Biochemist: A phenylalanine sits on a loop at this site of the target, a FLYWCH-type domain-containing protein from Aphidinae aphids. We start from a 78-residue minibinder.

Target: MEIVKTNNGGNKICFNGHMYVIKHLGKNKITWCCMKASFLKCTGTMYTELQHDNPVEKNPHYHLPDKEEIKVTKCIQKMKDQVTSSRMINPVEIFTENVSQIETATKDRMPTEDPVKRMLRRQRSKNCPINSTMIEARR

Starting binder: MKYKTREEIMKKADEILDEMDRILAEEDPLEAYRKMMKIAKEFFEEVEFGLLPFYIIEEFKEYIERAYKIIEEAEKEQ

The two are predicted to dock like this:
């Protein structure tokens, strides 16, 4: 089981090829639901103790586990973290460096440079305090 | 099923995210929220269930949540 943090401060966990978000924080345990629950109505759920111990899968998912998709998601989150932490690093450089560090199977699943560059520019602009309605050349 | 490959899904999602930027920038936050929810729901209904990347789900949720937070903050200032 692996915990992944987001820029919004929320926690996600990865378990057996599925990704989960918090559904309910109980007195003695946490209920997690599949990331695909909201829009895709996947019923996958699991429980952990409050310290994220003793994971127990409960309801089955409507889709197969996908460990490569988890790797893609982690790589993209790392890029988002990097673009947020420094306004000096060019999004193209962030993409190139991070993609060079992943396995070929994961590279084959990654979006191409242009969509990622736009995503990183969008990530950076939502953290900009001045003007979200103008397109600035961010590097 | 309109979107049947990972590449088609990612390309269309990127176009939708650019439109969501415009909607948030130009429209009333409540209308932006409603419009983005509808766009997301319609897109996900046309995507092969197992092909949808997790990062796209996260991106769409972030935009919808941004509109919701703007509405929530405006209500607090009342």
């Amino acid at each position: 089981m692996e915990i992944v943090k987001t820029n919004n401060g929320g926690n996600k966990i990865c378990f057996n090829g599925h990704m989960y978000v918090i559904k309910h924080l109980g007195k003695n345990k946490i209920t997690w639901c599949c990331m695909k629950a909201s829009f895709l109505k996947c019923t996958g759920t699991m429980y952990t103790e409050l310290q994220h111990d003793n994971p127990v899968e409960k309801n089955p998912h409507y889709h197969l586990p996908d460990k490569e998709e988890i790797k893609v998601t982690k790589c993209i989150q790392k890029m988002k973290d990097q673009v947020t932490s420094s306004r000096m690093i060019n999004p193209v450089e962030i993409f190139t460096e991070n993609v060079s560090q992943i396995e070929t199977a994961t590279k084959d699943r990654m979006p191409t440079e242009d969509p990622v560059k736009r995503m990183l520019r969008r990530q950076r602009s939502k953290n900009c305090p001045i003007n979200s309605t103008m397109i600035e050349a961010r590097r | 099923m309109k979107y049947k490959t990972r590449e088609e899904i990612m390309k269309k999602a990127d176009e939708i995210l650019d439109e969501m930027d415009r909607i948030l920038a130009e429209e009333d936050p409540l209308e932006a929220y409603r419009k983005m929810m509808k766009i997301a729901k319609e897109f996900f209904e046309e995507v092969e269930f197992g092909l949808l990347p997790f990062y796209i789900i996260e991106e769409f949720k972030e935009y919808i949540e941004r509109a919701y937070k703007i509405i929530e903050e405006a209500e607090k200032e009342q």

Structural biologist: Every structure and outcome here is computed, not measured. Each candidate is made from the best design so far and compared with it.

Biochemist: Is D21W in the binder neutral for binding?

Structural biologist: No, it's predicted to be beneficial, and it is carried forward. Both side chains, on helix 1, rest against target R122, but tryptophan's broad ring probably suits arginine's flat, charged end better.

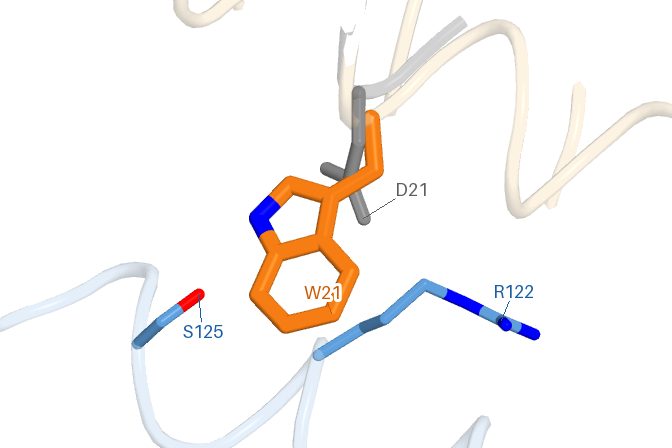
D21W beside target R122 and S125, with the old side chain gray, the new one orange and target residues blue. Each close-up shows one of several predicted models, with close polar atoms joined by dashes; some don't hold up in repeat predictions, and the text doesn't count them.

Biochemist: What's the verdict on F44W/P53L/F54R/K61Y?

Structural biologist: Unfavourable, with much weaker predicted binding and no reliable pose. Binder F54, on helix 3, lies among target M19, M35, K36, E69 and T73. Arginine may fit that partly greasy pocket poorly, though the other substitutions could contribute.

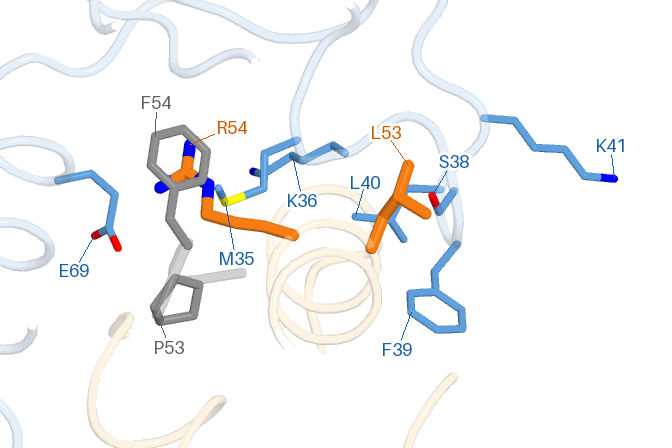
F54R and P53L overlaid on the earlier pose, near target M35, K36, F39 and E69.

Biochemist: How does F49N/E65H compare in affinity?

Structural biologist: It is predicted to fall far short, without a convincing placement. The binder's loop residue F49 nestles against target L40, C42, Y62 and H63, where a small polar asparagine seems ill suited. Binder E65's hydrogen bond to target N8 is also at stake.

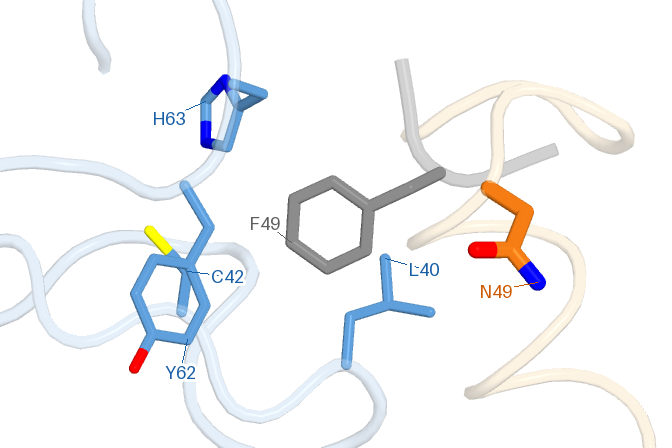
F49N overlaid on the earlier pose, with target L40, C42, Y62 and H63.

Biochemist: Is D14E/E26S/P53R/E58R favourable or unfavourable?

Structural biologist: Strongly unfavourable in the prediction, with no dependable pose. Binder D14 pairs with target R118 and R122, and binder E58 with target K12. Putting arginine beside that lysine plausibly causes repulsion, but it isn't tested alone.

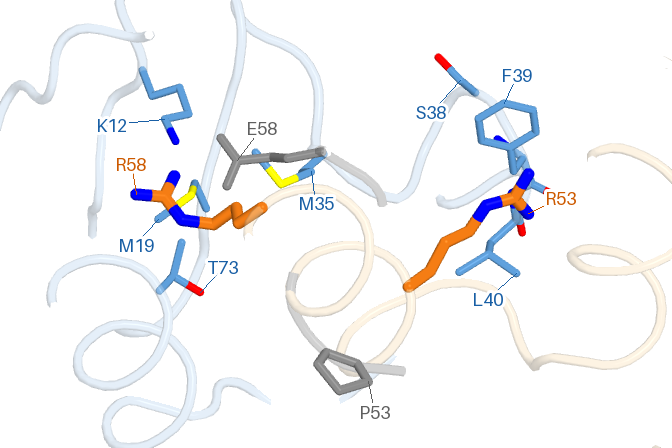
E58R and P53R overlaid on the earlier pose, near target K12, M19 and M35.

Biochemist: Choose a label for F54Y/Y63F: beneficial, detrimental or neutral.

Structural biologist: Beneficial, as modelled, so both stay. Binder Y54 keeps the phenylalanine's contacts, including its backbone hydrogen bond to target E69. Binder position 63 gives up its hydrogen bond to target R122, which now pairs with binder E59 instead of D14 and D18. These shifts don't clearly explain the gain.

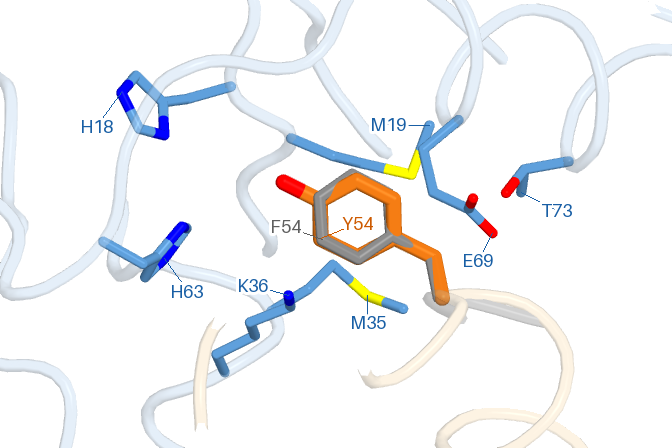
F54Y among target M19, M35, K36, E69 and T73.

Biochemist: Is F44L/Y55F a neutral change?

Structural biologist: No, it's predicted to be highly detrimental, and the pose becomes uncertain. Binder F44, on helix 2, covers target F39 and L40, while binder Y55 meets target I76, P111 and M119. Both side chains shrink, and this candidate can't separate their effects.

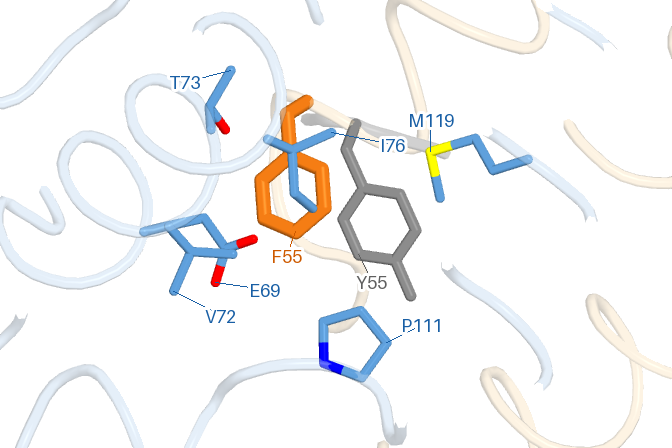
Y55F overlaid on the earlier pose, near target I76, P111 and M119.

Biochemist: And the verdict on I39L/Y54F?

Structural biologist: Unfavourable, with weaker binding expected. Binder position 39 has no lasting target contact either way, and F54 touches the same residues as Y54. Together with the earlier gain, this hints that the hydroxyl helps, though neither candidate isolates it.

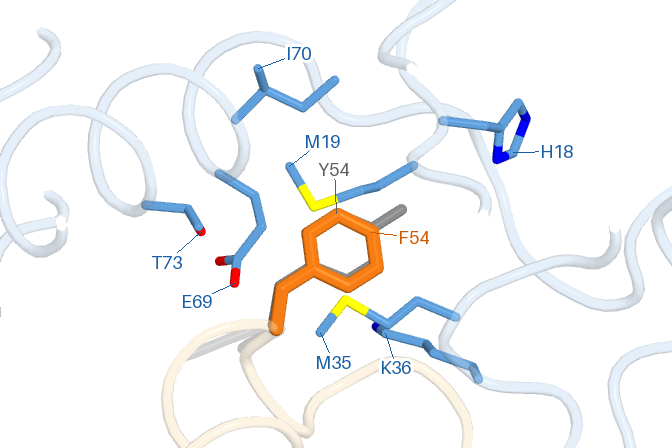
Y54F among target M19, M35, K36, E69 and T73.

Biochemist: How does V47R compare?

Structural biologist: Its predicted affinity falls well short. Either side chain at this binder loop position only grazes target L40, so local contacts don't explain it. Further away, binder R6 loses its hold on target R109.

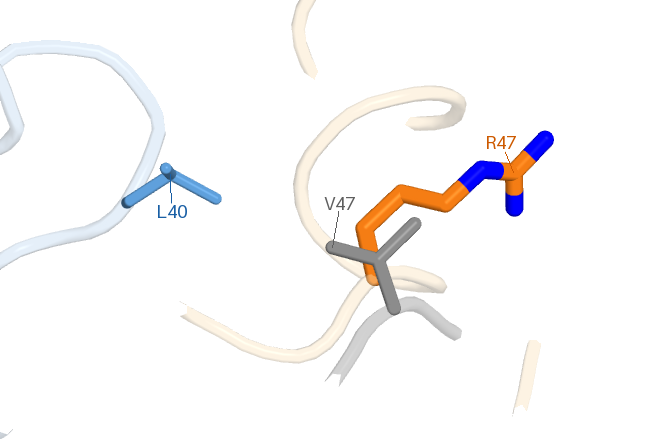
V47R beside target L40.

Biochemist: Does F44L/R66Q favour binding or not?

Structural biologist: It's computed to be unfavourable. Binder L44 still reaches target F39 but loses L40. On helix 3, binder R66 hydrogen-bonds to the backbone of target K126 and C128, whereas glutamine merely brushes K126. Shorter reach at either position could be responsible.

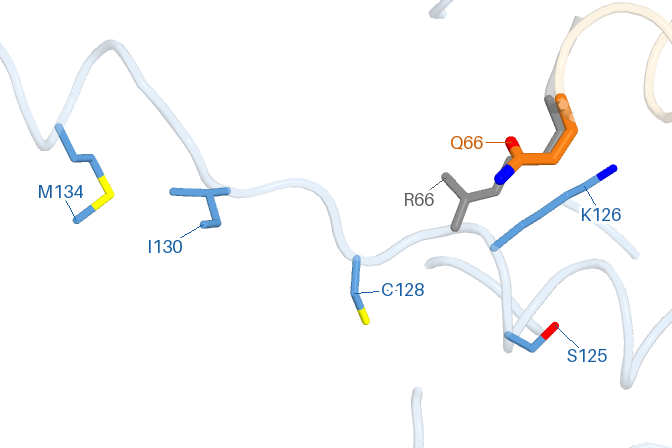
R66Q near target K126, C128 and I130.

Biochemist: Which label fits E62Y?

Structural biologist: Detrimental, with a large predicted loss and no trustworthy pose. Binder E62, on helix 3, forms salt bridges with target K80 and K126. An uncharged tyrosine can't replace them, so this spot appears to need an acid.

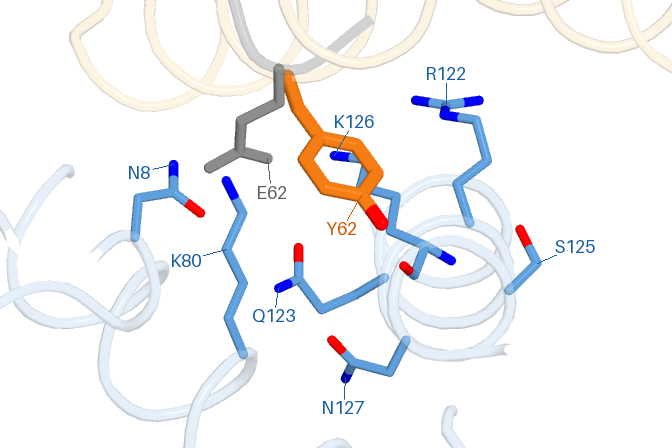
E62Y overlaid on the earlier pose, near target K80 and K126.

Biochemist: Is F44I/G50I/R66H/A74V neutral?

Structural biologist: No, it's modelled as severely detrimental. Binder I44 loses target L40, as leucine does, and H66 lacks arginine's backbone hydrogen bonds. Binder V74 drops alanine's contact with target I135, and replacing the loop glycine may strain the binder. No single cause stands out.

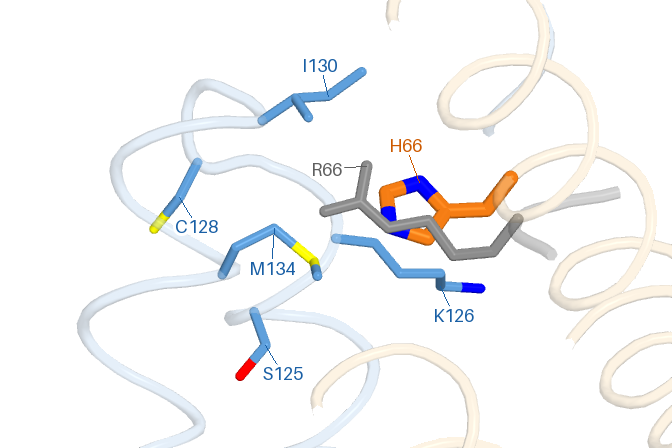
R66H near target K126, C128 and I130.

Biochemist: What's the verdict on R6K?

Structural biologist: Unfavourable: predicted binding weakens. On helix 1, lysine keeps the hydrogen bond to target R109's backbone but loses the packing against that residue and the salt bridge to target E69. Arginine's wider tip seems able to serve several partners at once.

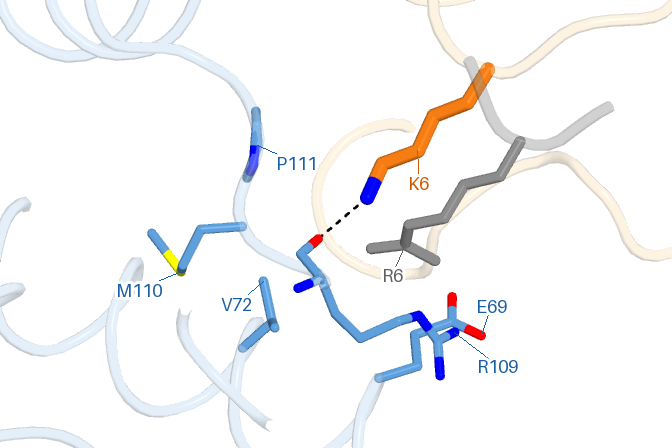
R6K near target E69 and R109.

Biochemist: How does L51F/E59K compare?

Structural biologist: It lags far behind in predicted affinity and finds no settled pose. Binder L51 hardly meets target K36, but binder E59 pairs with target K80 and R122. Reversing its charge is the likelier problem, although that remains an inference.

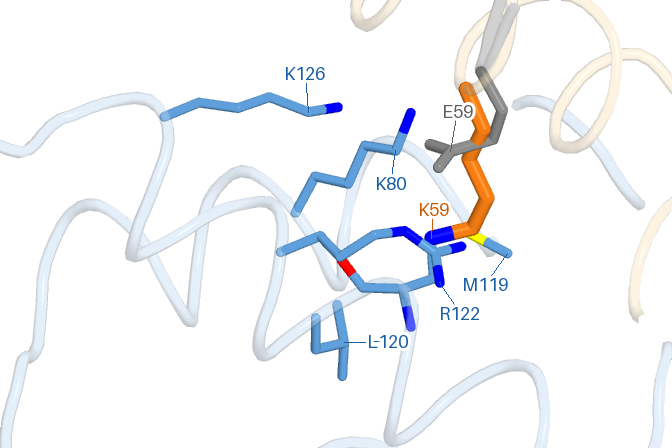
E59K overlaid on the earlier pose, near target K80, M119 and R122.

Biochemist: Is K61D/K69L favourable or unfavourable?

Structural biologist: Very unfavourable, by the prediction. On helix 3, binder K61 lies against target F39, and binder K69 against target I130. Aspartate scarcely reaches the ring, and leucine makes no steady contact. Lysine's long carbon chain may be useful packing material.

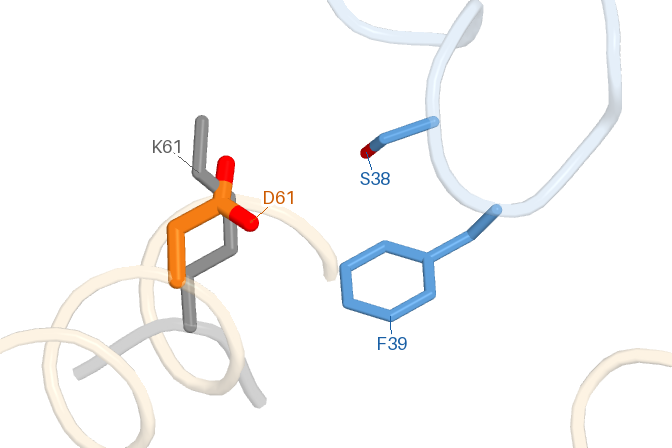
K61D beside target S38 and F39.

Biochemist: Choose a label for L17F/F49I/P53S/E58D.

Structural biologist: Beneficial in the prediction, and all four are kept. Binder I49 retains its backbone hydrogen bond to target K36 and packs against K36, L40 and H63, giving up C42 and Y62, so a ring appears dispensable there. Binder D58 preserves the salt bridge to target K12, while F17 and S53 touch the target only lightly. Elsewhere, binder R6 pairs with target D66, and binder D18 regains target R122. No one substitution can take the credit.

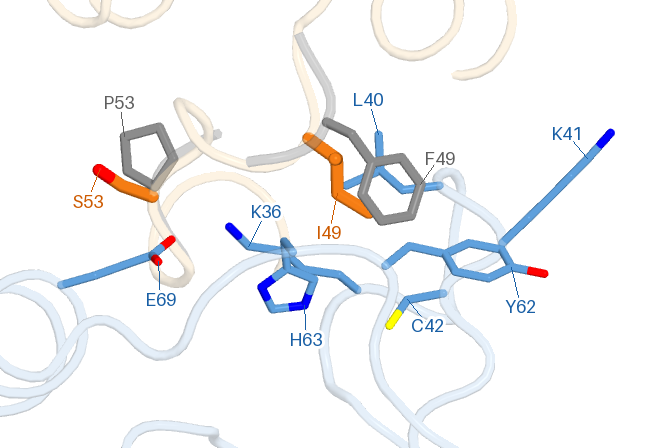
F49I and P53S near target K36, L40, H63 and E69.

Biochemist: Is A40N/Y55F neutral?

Structural biologist: Yes, predicted binding is about the same, and the best design so far stands. Binder N40 loses alanine's contact with target F39. Binder F55 keeps the tyrosine's contacts and adds packing against target V72 and T73. The hydroxyl looks unnecessary here, unless the two substitutions offset each other.

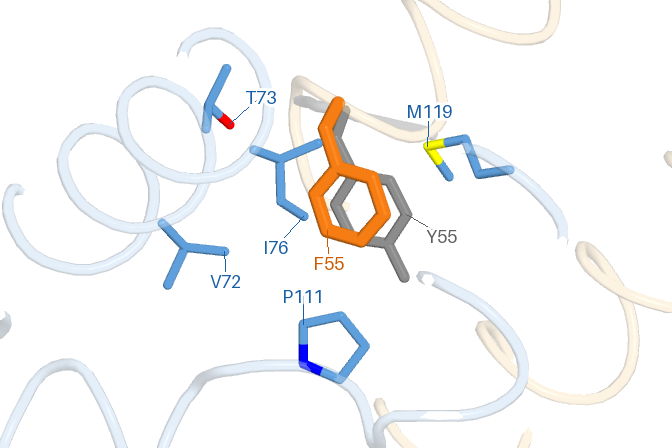
Y55F among target V72, T73, I76, P111 and M119.

Biochemist: Which design is best overall?

Structural biologist: The one carrying L17F/D21W/F49I/P53S/F54Y/E58D/Y63F. It is predicted to bind far better than the start, with a confidently modelled interface in which binder Y54 hydrogen-bonds to the backbone of target M19.

Final binder: MKYKTREEIMKKADEIFDEMWRILAEEDPLEAYRKMMKIAKEFFEEVEIGLLSYYIIDEFKEFIERAYKIIEEAEKEQ

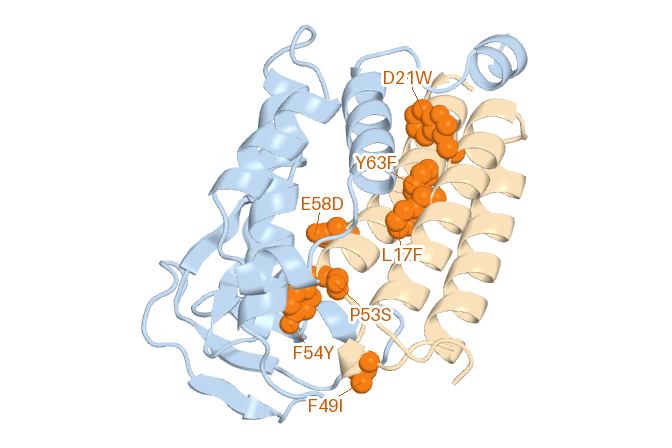
The final complex, with the target pale blue, the binder pale orange and side chains that differ from the start as orange spheres.

Biochemist: So what does this target want from a binder?

Structural biologist: The predictions favour a hydrophobic centre flanked by acids. On the binder, that means F44 over target F39 and L40, a nonpolar residue at 49, and aromatic rings at 54 and 55, probably tyrosine at 54. Acids at binder 58, 59 and 62 meet target K12, K80 and K126, while binder D14 and D18 meet target R118 and R122. Tryptophan suits binder position 21, arginine suits 6 and probably 66, and lysine seems useful at 61.

The predictions argue against losing the acid at binder 62, putting arginine at 47 or swapping R6 for lysine. Less certainly, because these substitutions come in groups, they disfavour positive charges at 54, 58 or 59, a small polar residue at 49 and a smaller side chain at 44.